The target was a hotdog domain-containing protein from Actinoplanes, annotated for A-factor biosynthesis. Its binding site lay across several strands, nearby loops and a helix, and mixed many arginines and lysines with patches of hydrophobic surface. Nothing was measured in the laboratory: every structure and effect described here came from a prediction model.

Target sequence: MRQGSSATALRKHEPPELTTRLHIDQNDPFFFDHPLDHVPGMLLVCGAVGLVRAGAGGESGDRCRAAMTFRSICELDPAPVVLVSGGERGRIAVTQGPVTVADGWFEFSADDDLPARGSRTDPGRRAPANAALVHRSRDENIMIGAPEQGDGHVTAAVLPPSDGHALAGRRPGAHAVEYLIEAGRQFSTWLPHRLGEWPLDAHMLWIGVTADLPMRLPRSLPVALRWQQAPIEGDKAKFHFDLIAADGRGPVLGSLRFASKMLGPDEYARFRGDIGGER

Starting binder, a 64-residue minibinder: MKEKIRNVVVIHNLGDEYFVIVDDGEDPDADIIDYKALKKLVKKYRKDEKYEVEVVRNFKIDLD

Predicted starting complex, target first:
Amino acid sequence: MRQGSSATALRKHEPPELTTRLHIDQNDPFFFDHPLDHVPGMLLVCGAVGLVRAGAGGESGDRCRAAMTFRSICELDPAPVVLVSGGERGRIAVTQGPVTVADGWFEFSADDDLPARGSRTDPGRRAPANAALVHRSRDENIMIGAPEQGDGHVTAAVLPPSDGHALAGRRPGAHAVEYLIEAGRQFSTWLPHRLGEWPLDAHMLWIGVTADLPMRLPRSLPVALRWQQAPIEGDKAKFHFDLIAADGRGPVLGSLRFASKMLGPDEYARFRGDIGGER
Amino acid sequence: MKEKIRNVVVIHNLGDEYFVIVDDGEDPDADIIDYKALKKLVKKYRKDEKYEVEVVRNFKIDLD
């Protein structure tokens, strides 16, 4: 058969593979808003989303479904590498030397039904969530308002980004996917600490995230994350958040799911290296 | 069927216990289990062609 033209038919493992080495800047005011002995999961998420976006060329559909599972802690050195394969749907892998530290998938689609936006009237100001409960040290990195209970739900407003925040600049004028994922991560951290009695100094491992998000949701529409309240028991937490207009009206706009596991100090020490000797 | 959903069992050796992630591509679950439970779990998933079983770090575990 001819090269060139026949190469495109039904070749799922033929889609371009893109790679990039992630720059670990320990002075970054968001990713390292406090000192860490490892690469935070959001740095891996942002790296993956950026490479997926580059592979798509900016002409993907209106909605993205994606997931990432964090298989192990990503050490500060050597620099991790992100691999993305596929076009409209594909795979994500993050490696550090011979280890896959995270992997996942993505899928773009058309968004058939993004109805009229919710209220554009004054949404009011929201007090930010307590920084310790969301594992942040800098005020500009707190992405949710203090969660509020009511009607069998807990709801956290997504705060407008501070001026010039790097996550917001990824999609000017829209709610950036990375910003919404970080808001969800903060809510998924707040809930176990506040309602699940997880100690503030507990070692919370981010196991995974699954997102189903509109990509062009105007920032002029205030949004919130809503959780149907359920008991939080033991040392595992899984949350499903609905993305809604902040006034509570209209359809669910998207969703985020988070999975996390709490380790005690001894368990964490063993996980980090008493057996294998690595940090 | 979706392209490239990765089903994986990831194992971290903690000594007398094991931190295990089972990931079906949509809803990962993590637990700490003992060696007996680990052997059963690995035996089950090694027979499942949809799954890869991966041991993280340099551990010598008899999983056969």

The starting binder laid strands against the target's R71, L205, I207 and F271, while its acidic D27, D29 and D31 faced the target's K236 and K238. Each variant was made from the best design so far and compared with it.

The first variant, F19Y with F59V, left predicted affinity about the same. On the binder's second strand, F19 had rested against the target's L205, I207, L263 and F271, whereas the more polar tyrosine kept only L205 and F271. Position 59 made no lasting contact either way. The starting design was kept.

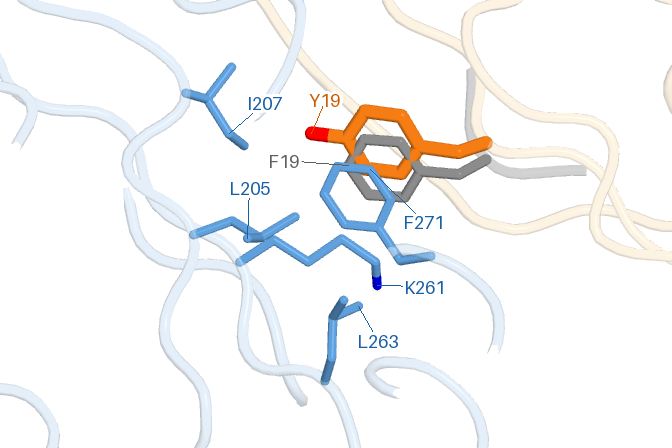
F19Y beside target L205, I207, L263 and F271, with the old side chain gray, the new one orange and target residues blue. In every panel, a dashed line is a polar contact in that particular model; the text goes by what most predictions agree on, which may be fewer bonds.

D16S with A30N was expected to reduce affinity sharply. The binder's loop residue D16 had formed a salt bridge with target R270, and A30, on the third strand, had sat against target I207. The variant could not be placed reliably, so its contacts were unknown. A larger, polar asparagine may have suited that hydrophobic spot poorly, but the lost charge could also have mattered.

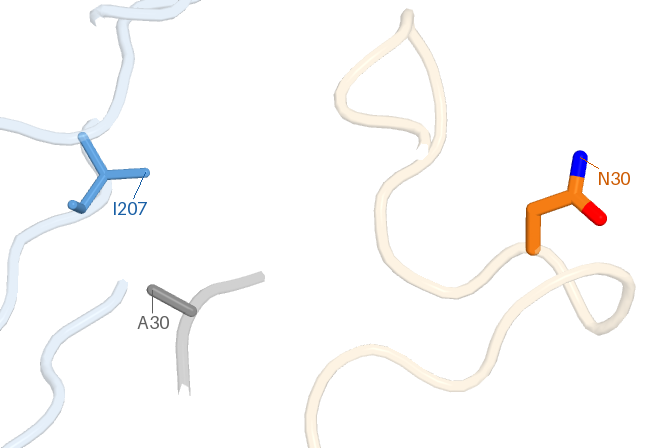
A30N near target I207, with the variant laid onto the earlier design's pose.

With V10T and R57S, predicted affinity rose. On the first strand, V10 had simply leaned on target R71; threonine, similar in shape but carrying a hydroxyl, hydrogen-bonded to it. Binder D23 also gained a salt bridge to R71. The loop residue R57 had only grazed the target, and serine made no stable contact. Better pairing of R71 was a plausible cause, though neither edit was tried alone. Both were carried forward.

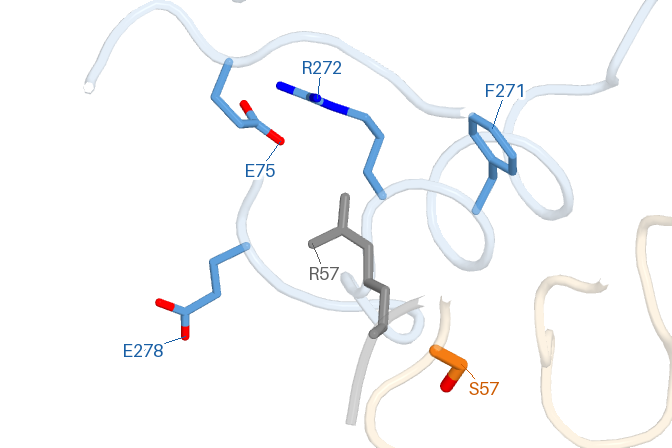
R57S near target F271, R272 and E278.

The predicted effect of P28I with I32K was strongly negative. The loop proline had nestled against target T69 and I207, its backbone hydrogen-bonded to K238; isoleucine touched T69 and G208 but lost the other two partners. On the third strand, K32 gave up isoleucine's contact with target L263 and formed salt bridges with D235 and E267. These may not have made up for a loop no longer shaped by proline.

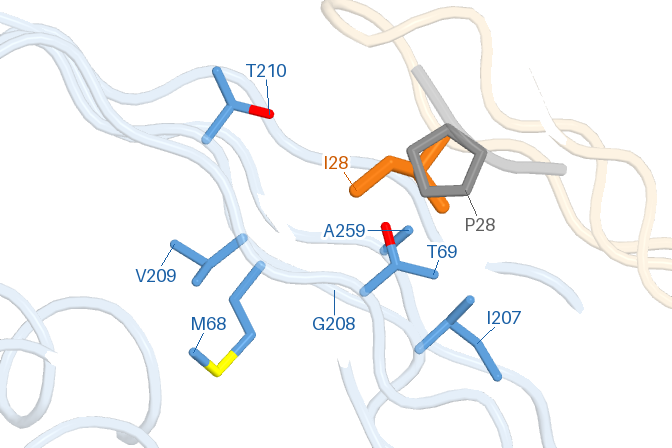
P28I among target T69, I207 and G208.

E26G with E54R was inferior by the score. The loop glutamate had lain against target W105 and paired with R257, while glycine kept only the backbone hydrogen bond to T210. On the fourth strand, R54 reached target D103 but brought positive charge close to R71, and the binder shifted. Removing two acids from beside a basic surface probably contributed.

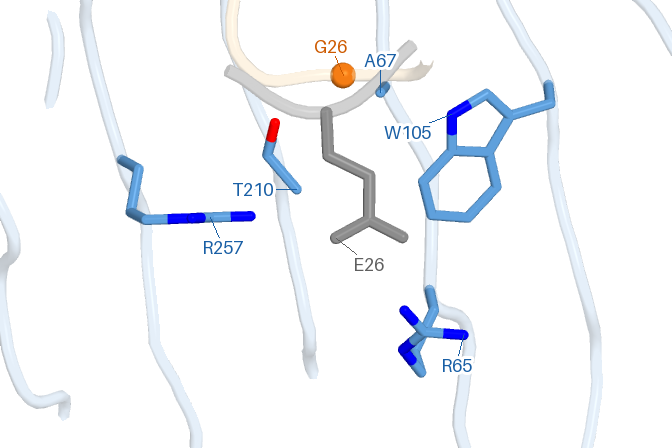
E26G near target R65, W105, T210 and R257.

K4W with R6Y made no clear difference to predicted affinity. In the binder's N-terminal loop, K4 had contacted target R91, whereas tryptophan spread over R89, G90, W105 and E107. Y6 still touched target R91 and D103, shedding both arginine's salt bridge to D103 and its unfavorable closeness to R71 and R91. The pose moved, and gains and losses seemed to cancel.

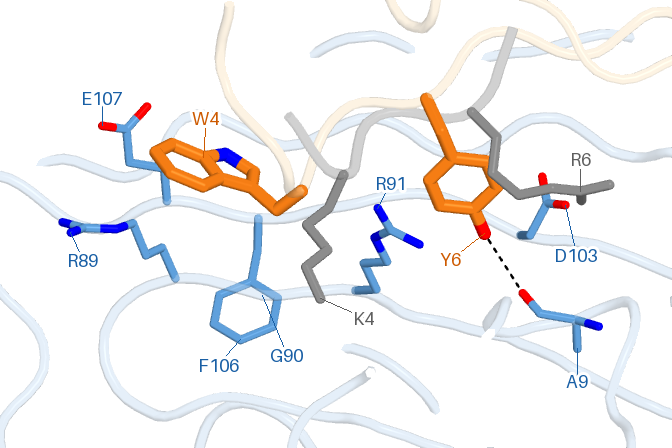
K4W and R6Y near target R89, G90, R91, D103 and E107.

K4D with I32V was expected to enhance affinity. Aspartate replaced a positive charge beside the target's arginines, forming a salt bridge with R89 and lying against G90 and R91. The backbone of binder E3 now hydrogen-bonded to R91. The smaller V32 kept target E267 but no longer reached L263. The charge reversal offered the readier explanation, though it was not isolated. This variant became the best design so far.

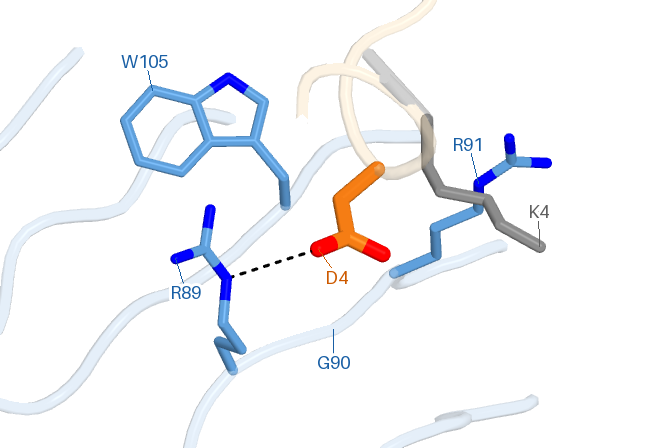
K4D beside target R89, G90 and R91.

Predicted affinity fell with E3G and R6K. G3 lost the backbone hydrogen bond to target R91, and K6, although still positive, did not keep arginine's salt bridge to target D103. Binder D4 also lost its contacts, suggesting that the N-terminal loop had loosened, perhaps helped by glycine's flexibility.

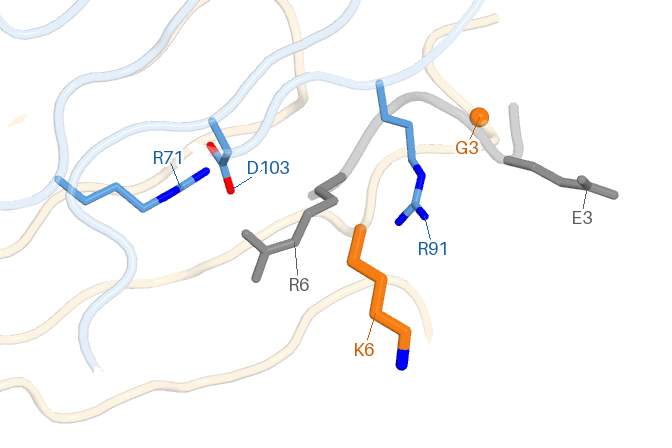
E3G and R6K near target R71, R91 and D103.

R6W with L14E was far inferior by the score. Tryptophan exchanged the salt bridge to target D103 for contact with R91 and W105, and binder D4 lost its pairing with R89. The loop residue L14 had covered R270 and F271 on the target's helix, but glutamate merely brushed D274. Since tyrosine had been tolerated at position 6 in another context, losing leucine's hydrophobic contact was a likely contributor.

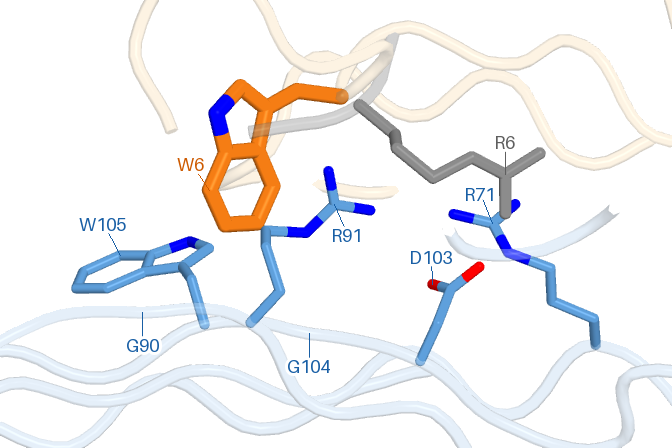
R6W near target R91, D103 and W105.

For L14R with P28T, predicted affinity dropped steeply. R14 still lay against target R270 and F271 and added hydrogen bonds to their backbone, but it set one arginine beside another. T28 kept the backbone bond to target K238 while moving from I207 to T69, and binder D29 lost its salt bridge to K238. Both replacements of P28 had thus lost I207, hinting that the proline's fit mattered, although each came with a second edit.

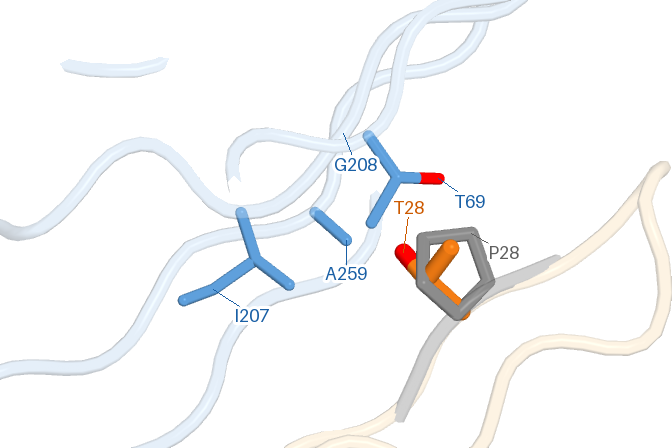
P28T near target T69, I207 and G208.

The predicted effect of K2S with E54D was neutral. Neither original residue held a lasting contact. S2 only skimmed target R89, and D54 stayed clear while preserving the negative charge, so little changed at the interface.

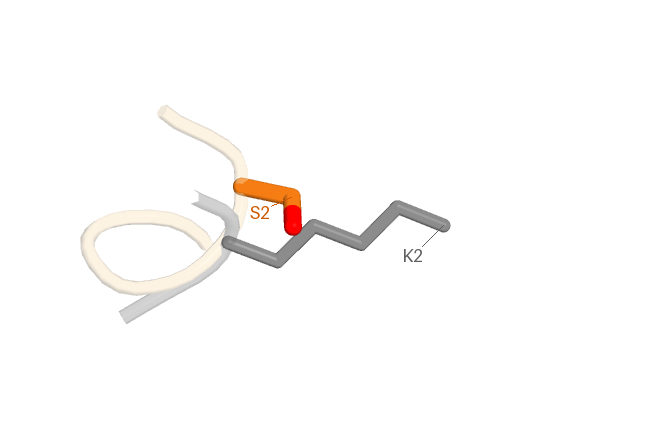
K2S, with no target residue close enough to be drawn.

E3K with D31S was about level by the score. K3 lost the backbone hydrogen bond to target R91, and S31, on the third strand, lost the salt bridge to target K236. Binder D4 also parted from R89. New links, from binder E17 to target R270 and from the A30 backbone to K236, may have compensated.

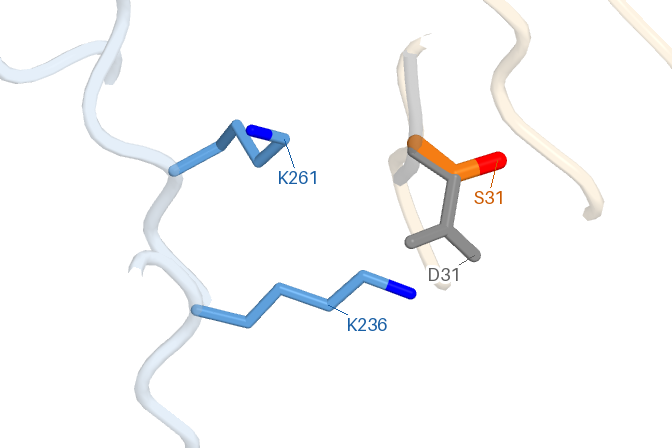
D31S near target K236 and K261.

A30E with F59L was expected to reduce affinity. Glutamate kept alanine's contacts with target I207 and K261 and added K236, but formed no salt bridge with either lysine. Binder D31 lost its own bridge to K236, and F19 lost target L263. Position 59 again stayed off the interface. Taken with A30N, this suggested that position 30 suited a small, nonpolar side chain.

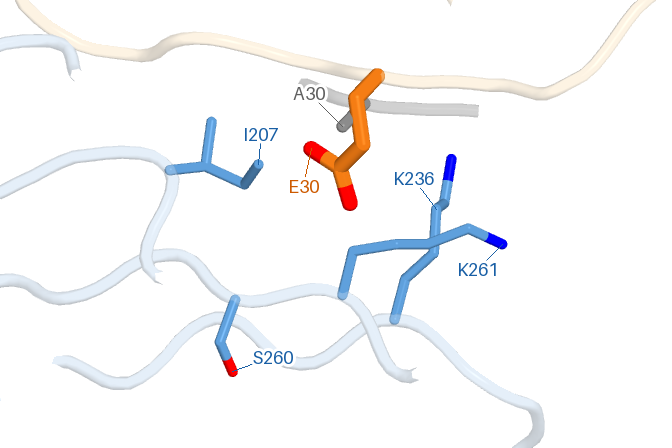
A30E beside target I207, K236 and K261.

Predicted affinity held steady with D34S and V55F. Neither the loop position 34 nor the strand position 55 engaged the target, before or after. The salt bridge between binder D4 and target R89 disappeared here too, so that bridge alone did not appear to decide the outcome.

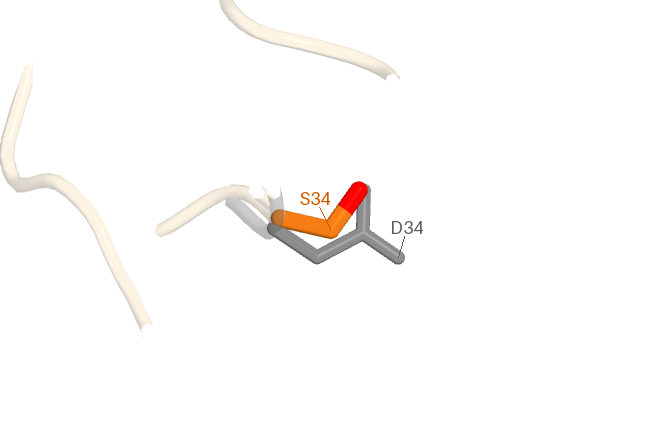
D34S, with no target residue close enough to be drawn.

L14Y with D29Y had a negative predicted effect. Y14 still covered target R270 and F271, though binder H12 lost its contact with F271. On the third strand, D29 had bridged both target K236 and K238, which tyrosine hardly reached, and the backbone bond from P28 to K238 went as well. Removing the acid between two lysines was the most evident cost, but the bulkier residue at 14 may have shared the blame.

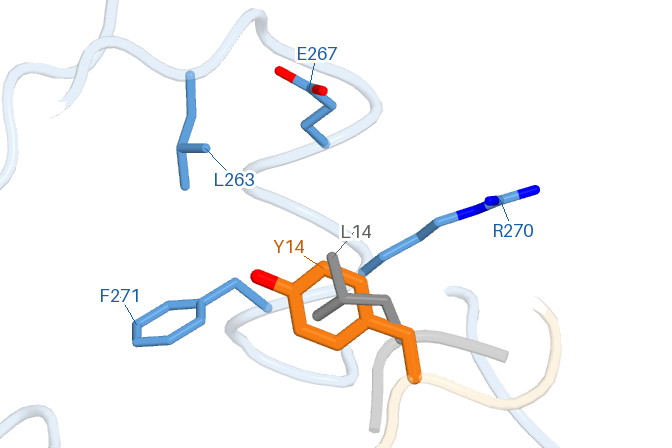
L14Y beside target E267, R270 and F271.

The best design overall carried K4D, V10T, I32V and R57S. It was far superior to the start by the score, and its interface was predicted with confidence.

Final binder: MKEDIRNVVTIHNLGDEYFVIVDDGEDPDADVIDYKALKKLVKKYRKDEKYEVEVVSNFKIDLD

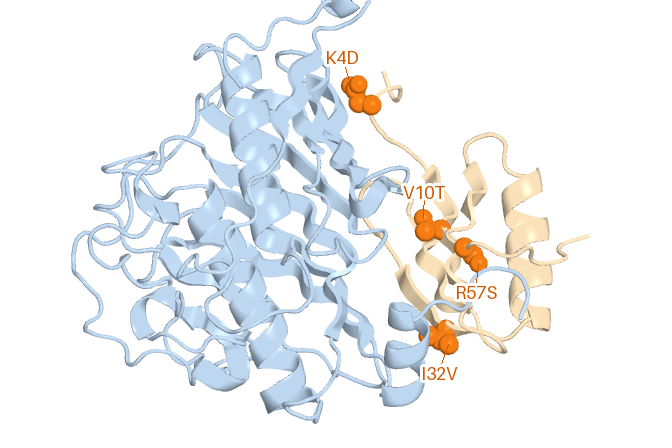
The whole final complex, with the target pale blue, the binder pale orange and the side chains that differ from the start as orange spheres.

For this target, the predictions favored a binder that met the basic surface with acids and hydrogen-bonding groups: D4 near the target's R89, T10 and D23 at R71, E26 at R65 and R257, and D27 and D29 at K238, with D29 also reaching K236. Between these, they favored closely fitting nonpolar residues: L14 against the target's R270 and F271, an aromatic ring at 19 over L205 and F271, and P28 and a small A30 on I207. Binder H12 and G25 added hydrogen bonds to the target's R71 backbone and W105, but were never varied.

Because edits came in pairs, these preferences remained inferences. The predictions argued against replacing P28, enlarging A30, putting charge or bulk at 14, stripping the acids from 26 or 29, or adding arginine at 54 beside the target's R71. Binder positions 2, 31, 34, 55 and 59 tolerated substitution and appeared to leave the most freedom.